A surface that mixes oily side chains with charged and polar ones poses a chemical problem: a binder has to cover the oily groups without stranding the others away from water. Here that surface belongs to a DUF4136 domain-containing protein from Colwelliaceae, possibly one domain of it, and the binder is a nanobody. All structures and binding effects below are model predictions, and none comes from an experiment.

Target sequence: MLENSMRSVIYLLLALSMSACVQVNTEIEKAESQLAISSVHDRELLLDQHSTFAFTPLQQNENGAVFPMVTAEIEMFLKRKGFQRVTAEQQPTFYIGYILEREGEPSDEQLSETFGLNPGLPDLPELEKGTMLVFVLDGESKQFVWRAAAQGFVLDDLDAEQKKLRLQQVVHSTLNQFNNK

Starting nanobody: DVQLVESGGGLVQPGGSLRLSCAASGRYFELSSMGWFRQAPGKAREFVVAILHNDETVDAVSLEGRFTISRDNAKNTVYLQINSLRPEDTAVYYCASAGIGSLDDPEDESNYKYWGQGTLVTVSS

Backbone model:
Amino acid sequence: MLENSMRSVIYLLLALSMSACVQVNTEIEKAESQLAISSVHDRELLLDQHSTFAFTPLQQNENGAVFPMVTAEIEMFLKRKGFQRVTAEQQPTFYIGYILEREGEPSDEQLSETFGLNPGLPDLPELEKGTMLVFVLDGESKQFVWRAAAQGFVLDDLDAEQKKLRLQQVVHSTLNQFNNK
Amino acid sequence: DVQLVESGGGLVQPGGSLRLSCAASGRYFELSSMGWFRQAPGKAREFVVAILHNDETVDAVSLEGRFTISRDNAKNTVYLQINSLRPEDTAVYYCASAGIGSLDDPEDESNYKYWGQGTLVTVSS
Repeated sequence: MLENSMRSVIYLLLALSMSACVQVNTEIEKAESQLAISSVHDRELLLDQHSTFAFTPLQQNENGAVFPMVTAEIEMFLKRKGFQRVTAEQQPTFYIGYILEREGEPSDEQLSETFGLNPGLPDLPELEKGTMLVFVLDGESKQFVWRAAAQGFVLDDLDAEQKKLRLQQVVHSTLNQFNNK
Repeated sequence: DVQLVESGGGLVQPGGSLRLSCAASGRYFELSSMGWFRQAPGKAREFVVAILHNDETVDAVSLEGRFTISRDNAKNTVYLQINSLRPEDTAVYYCASAGIGSLDDPEDESNYKYWGQGTLVTVSS
């Protein structure tokens, strides 16, 4: 009788342990895929289906730039929204530009103090933060219209297809805040 | 934090030219708007020129285009080219940064967050 009660307690403890392990793994997977975004509208810009864009000189003149996939995803997103890419000489409705950072740069303090952004991605042990800064400028005045920071964890073990899907997620989630107010 | 260090000041003759440099610290130099101001002895500090983050420039109309601003994002450096120097151009020249964000009135010094210590330009009479 006493041995039967001890066996039942042992099986219950094992079941609880298995449940806790599954929950912990799920939380880790959710944390690794987490994306935190903060954005600010500096100014009103009237956009319609005839609006045009160009990339800032940072993207157009940067020799040795490593980010053709990010540029392509941003362009595809904006084209699906109906915007047409033009040259700077064609007087675009807006300019768009971006900067990619790793190694926890910019810090949360720099994001708040320098950019006025607070995406709020939690620090996790063993995971490196990456940041995409995106900004939109008025085509005529060249003043900032919109700024954003998207923070995520750098996942170095992704293959090429997984990297593309993650970049699409980052770009779409970030730029939806521009066009959705 | 942005730190600005001007250099290139000195004694020049009237009609000469001088190029000032301003080295900026920080990783986001290309997203900032930069300006040059000057202060002659006993005078208020006045606007000279600015370069916006999109490389558009704004000049003080009273200076007749003798002052040209440019920048090199690879070196985090802003330049001021001063041509046809006159004795009234004698001043301490300050580099300033408006930081990240929109700059609506580049002539208003209160819109600039970071300032260098200045470099003296003396035009001999």

Residues are numbered sequentially along each chain, with no antibody numbering scheme. Each step mutates the best design so far and is compared with it. At the outset, the model cannot place the nanobody on the target with confidence.

What happens when L31G removes a side chain from the binder's CDR1 loop?

Prediction: The mutant ranks lower than the start and is dropped. Neither version has a reliable pose, so no particular contact can be blamed. In general, glycine offers less nonpolar surface than leucine and loosens the backbone.

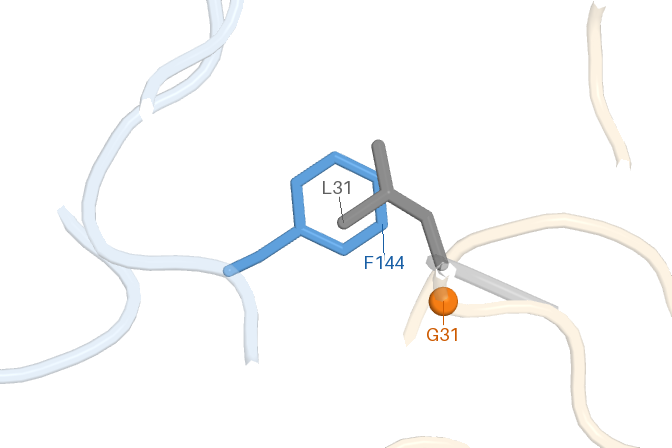
L31G near target F144, with the old binder laid onto the new pose; in the close-ups, the old side chain is gray, the new one orange and target residues blue. The close-ups each come from a single predicted structure, whose polar contacts are dashed; a bond that most other predictions lack is treated as absent in the text.

Also in CDR1, how does Y28Q fare?

Prediction: It is disfavored by the calculation, and Y28 stays. A broad aromatic ring gives way to a flexible polar amide. Loss of hydrophobic surface is a possible cause, although the binder's placement remains uncertain.

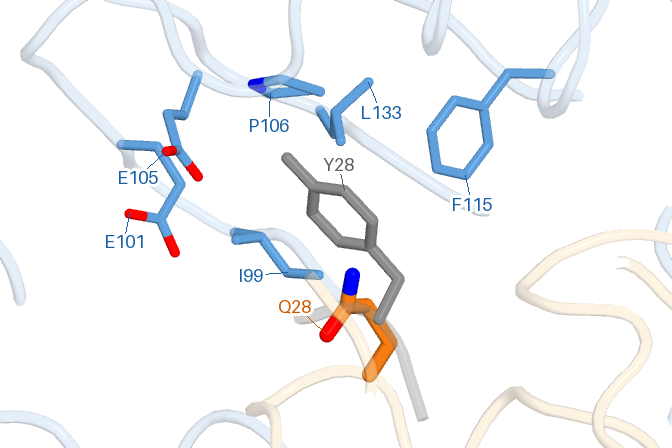
Y28Q with target I99, E101, E105, P106, F115 and L133.

What about a different ring at that position, with Y28H?

Prediction: This mutant scores below the start and is set aside. There is still no trustworthy pose to inspect. Histidine is smaller and more polar than tyrosine, so a ring alone appears insufficient here.

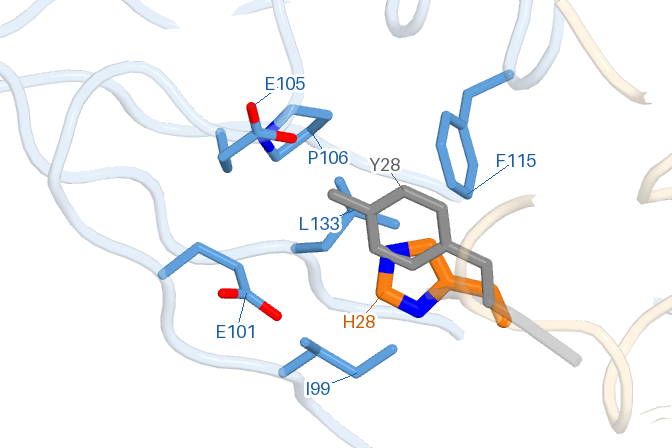
Y28H with target I99, E101, E105, P106, F115 and L133.

What does a positive charge in CDR3, from S102R, do?

Prediction: Predicted affinity is essentially unchanged, so S102 remains. Arginine is far longer than serine and can form salt bridges, but neither version docks convincingly enough to assign it a partner.

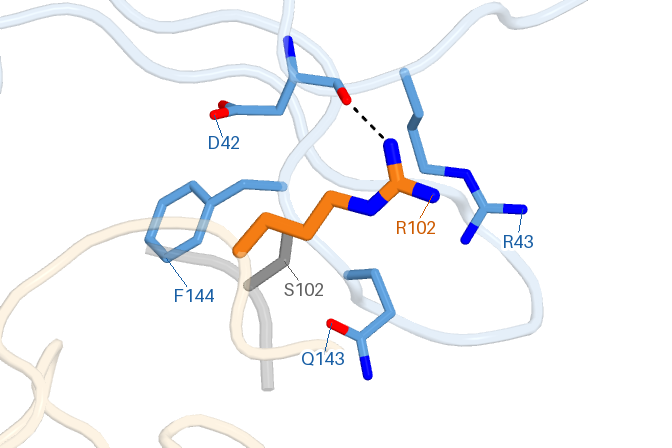
S102R with target D42, R43, Q143 and F144.

How does CDR3 respond to E109P?

Prediction: The two designs rank about level, and the mutation is not kept. Proline removes a negative charge and restricts the backbone, yet the pose stays unresolved.

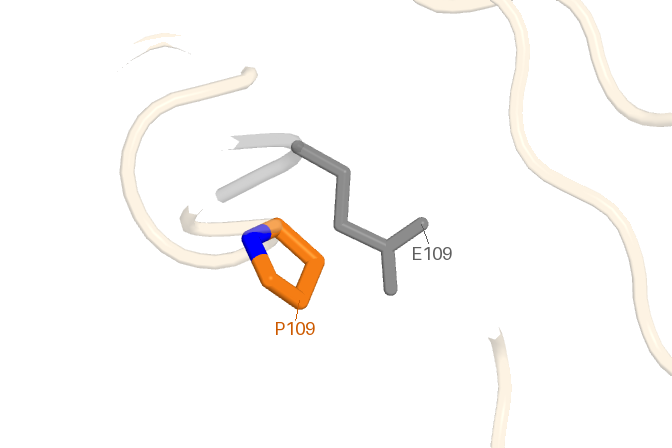
E109P, with no target residue close enough to be drawn.

Near the end of CDR3, what is the effect of K113H?

Prediction: It is favored by the calculation and gives the new best design so far. The model now settles on a pose, in which binder H113 just grazes target E113 on a helix. So faint a contact hardly explains the gain. A compact, mostly neutral ring may suit this position better than a long, charged lysine.

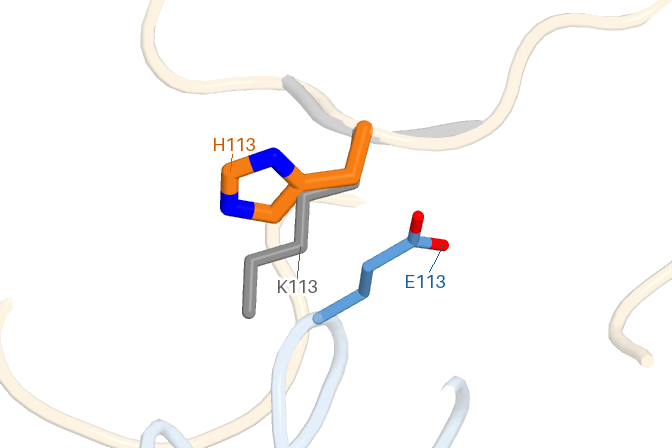
K113H beside target E113, with the old binder laid onto the new pose.

With H113 in place, does R27K in CDR1 make a difference?

Prediction: It scores about the same as the best design so far, and R27 is retained. Arginine forms salt bridges with target E62 and E101 and rests against E101. Lysine preserves both interactions with E101 but loses E62, which suggests that the second bridge adds little.

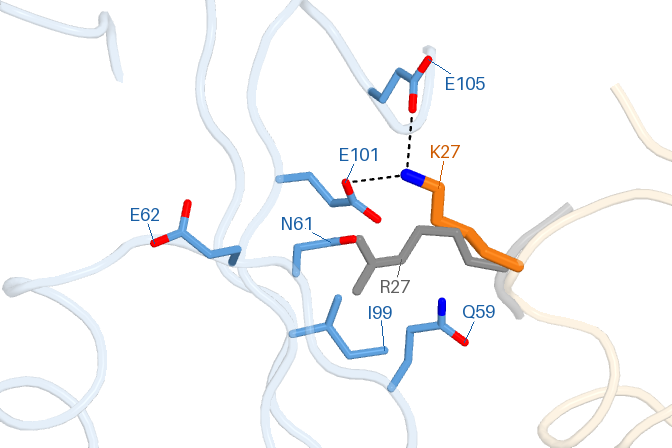
R27K with target Q59, N61, E62, I99, E101 and E105.

What follows when E30L swaps an acid in CDR1 for a hydrocarbon?

Prediction: Predicted affinity is far lower, and E30 stays. The glutamate lies against target L58, a seemingly natural partner for leucine, yet the mutant no longer has a dependable pose. That contact does not explain the result. Glutamate might help shape the loop or keep its edge hydrated.

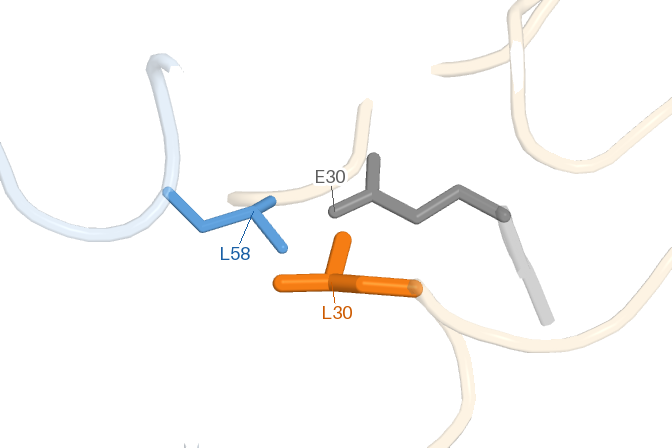
E30L beside target L58.

Next door, what does L31T do?

Prediction: It is greatly inferior by the score and is discarded. Binder L31 nestles against target L58, F135 and F144, whereas with threonine the model loses confidence in the placement. Both threonine and the earlier glycine are shorter and less hydrophobic, so this oily patch probably needs leucine's reach and bulk.

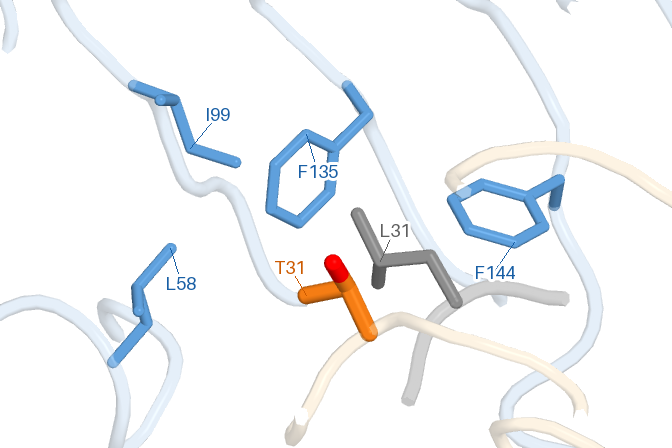
L31T with target L58, I99, F135 and F144.

Back in CDR3, how does S102N compare?

Prediction: It ranks far higher and becomes the best design so far. Serine only brushes target D42 and R43. Asparagine sits against target Q143 and F144 and hydrogen bonds to the F144 backbone. Its short amide seems well matched to a loop with an available backbone partner. Elsewhere, binder R27 loses its salt bridge to target E62, consistent with that bridge being dispensable.

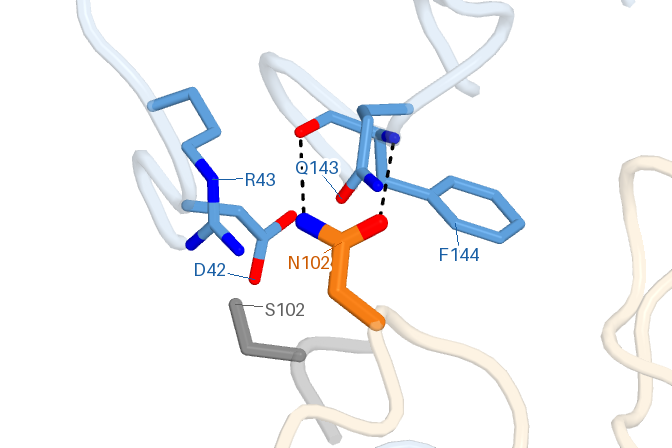
S102N with target D42, R43, Q143 and F144.

On that background, what comes of an aromatic ring at I100F in CDR3?

Prediction: The mutant is superior by the score and is carried forward. Isoleucine contacts target F115 and F144, and its backbone hydrogen bonds to that of target T114. Phenylalanine gives up this bond but keeps both aromatic neighbors and adds F135 and R147, on the target's strands. Fuller packing among the rings plausibly outweighs the lost bond.

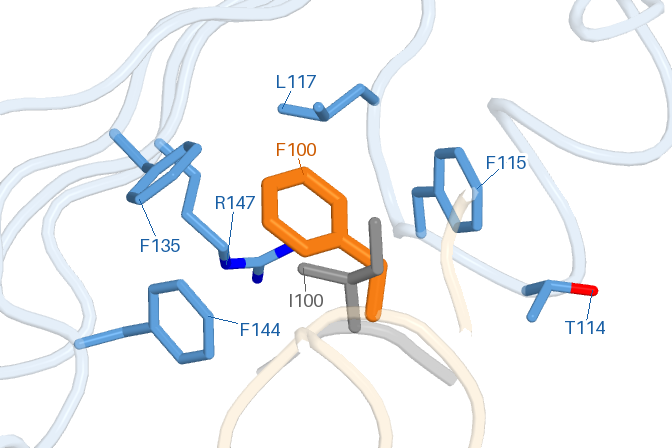
I100F with target T114, F115, L117, F135, F144 and R147.

What happens when G99K adds a long side chain just before binder F100?

Prediction: Predicted affinity is lower, so G99 is kept. Glycine lightly touches target T114, and lysine only skims target E113 and T114, forming no salt bridge. Binder F100 gains a backbone hydrogen bond to T114, but binder H113 and Y114 both stop packing against that threonine. The added bulk may disturb how CDR3 lies along the helix.

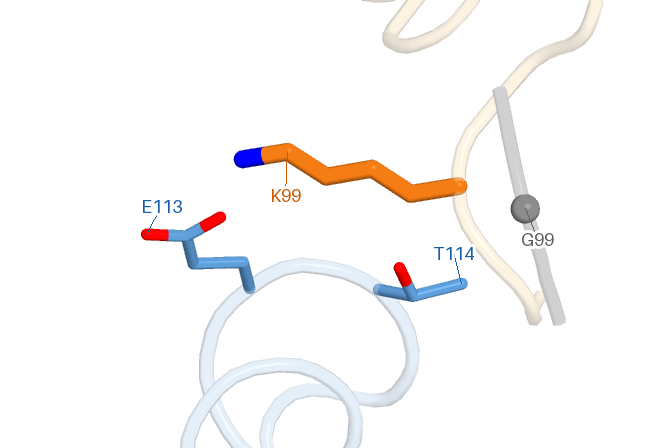
G99K with target E113 and T114.

How does the binder mutation H113R fare beside that helix?

Prediction: It scores below the best design so far, and histidine stays. By now H113 leans on target T114. Arginine keeps that contact, adds packing on target E113 and hydrogen bonds to its backbone, so the contacts alone do not account for the decline. Since lysine also trails histidine, long cationic side chains seem less suitable here.

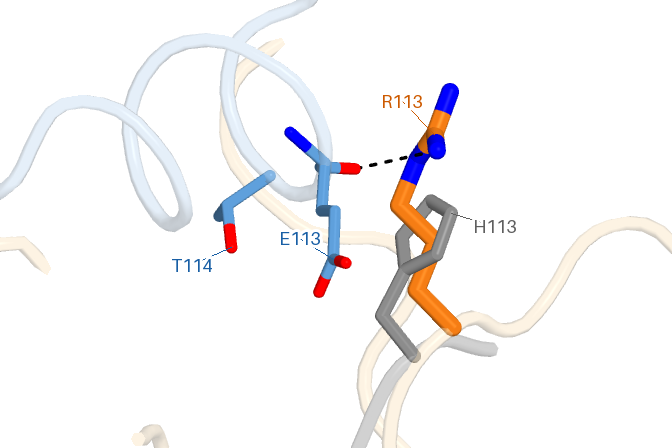
H113R with target E113 and T114.

Returning to CDR1, what does the aliphatic replacement Y28L do?

Prediction: The ranking is about the same, and Y28 is retained. Tyrosine touches target I99, E101, P106, F115 and L133 and hydrogen bonds to E101. Leucine keeps only F115 and L133, at no evident cost. Hydrophobic contact with those two may be what counts. That would fit the poorer showing of glutamine and histidine, although they were tried before a pose emerged.

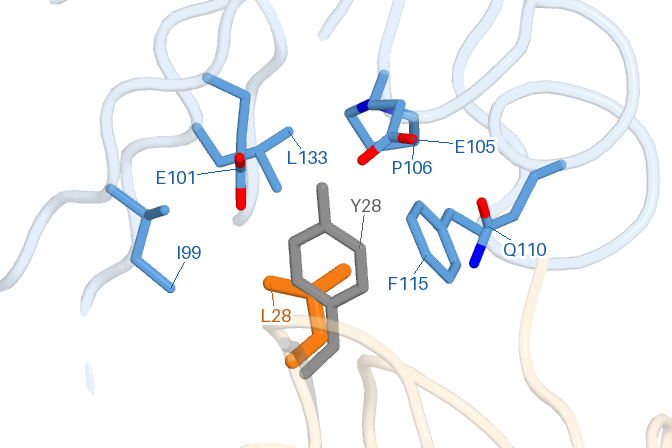
Y28L with target I99, E101, E105, P106, Q110, F115 and L133.

In CDR3, what results from exchanging an amide for a thioether with N102M?

Prediction: It is strongly disfavored by the calculation and is not adopted. Asparagine fits against target R43, Q143 and F144, with its hydrogen bond to the F144 backbone. Methionine loses that bond and keeps only a glancing contact with R43. Alongside the serine and arginine results, this suggests that both length and hydrogen-bonding geometry matter.

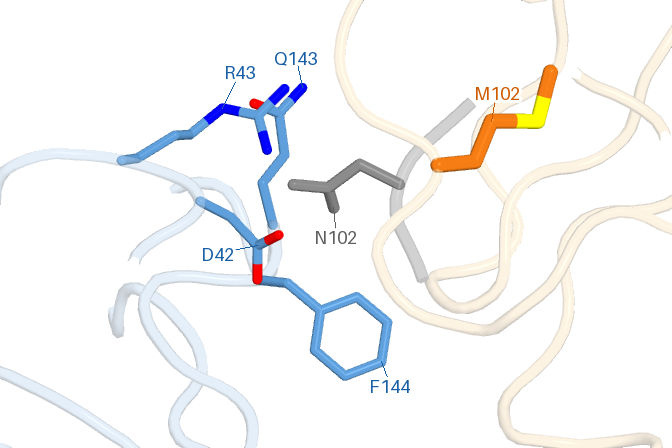
N102M with target D42, R43, Q143 and F144.

The best design overall carries K113H, S102N and I100F. It ranks far higher than the start, and its predicted interface is confident.

Final nanobody: DVQLVESGGGLVQPGGSLRLSCAASGRYFELSSMGWFRQAPGKAREFVVAILHNDETVDAVSLEGRFTISRDNAKNTVYLQINSLRPEDTAVYYCASAGFGNLDDPEDESNYHYWGQGTLVTVSS

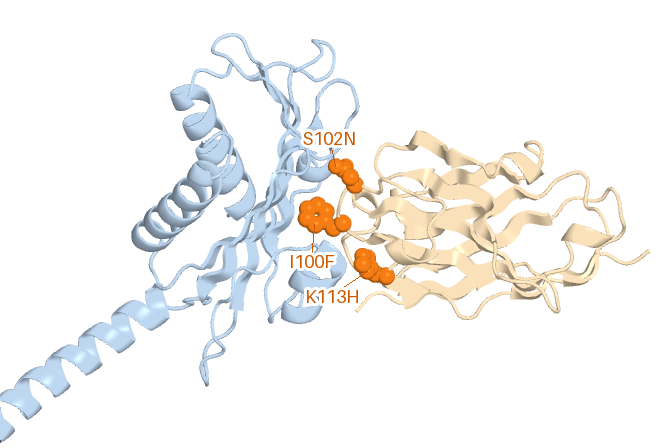
The whole final complex, with the target pale blue, the binder pale orange and the side chains that differ from the start as orange spheres.

What does this target want from a binder? The predictions favor a hydrophobic center: leucine at binder position 31 against target F135 and F144, phenylalanine at 100 among target F115, F135, F144 and R147, and tyrosine or leucine at 28 against target F115 and L133.

Around it, they favor asparagine at binder position 102 to meet the backbone of target F144, histidine at 113 beside target T114, and arginine or lysine at 27 to pair with target E101. Other modelled contacts are untested by mutation: CDR2 residues H53 and N54 hydrogen bond to the backbones of target K142 and S141, respectively, binder D104 forms a salt bridge with target R43, and binder Y114 hydrogen bonds to target T114.

In the binder, the predictions argue against shrinking L31, putting glutamine or histidine at 28, replacing E30 with leucine, placing lysine at 99, using a long cation at 113, or trading N102 for methionine.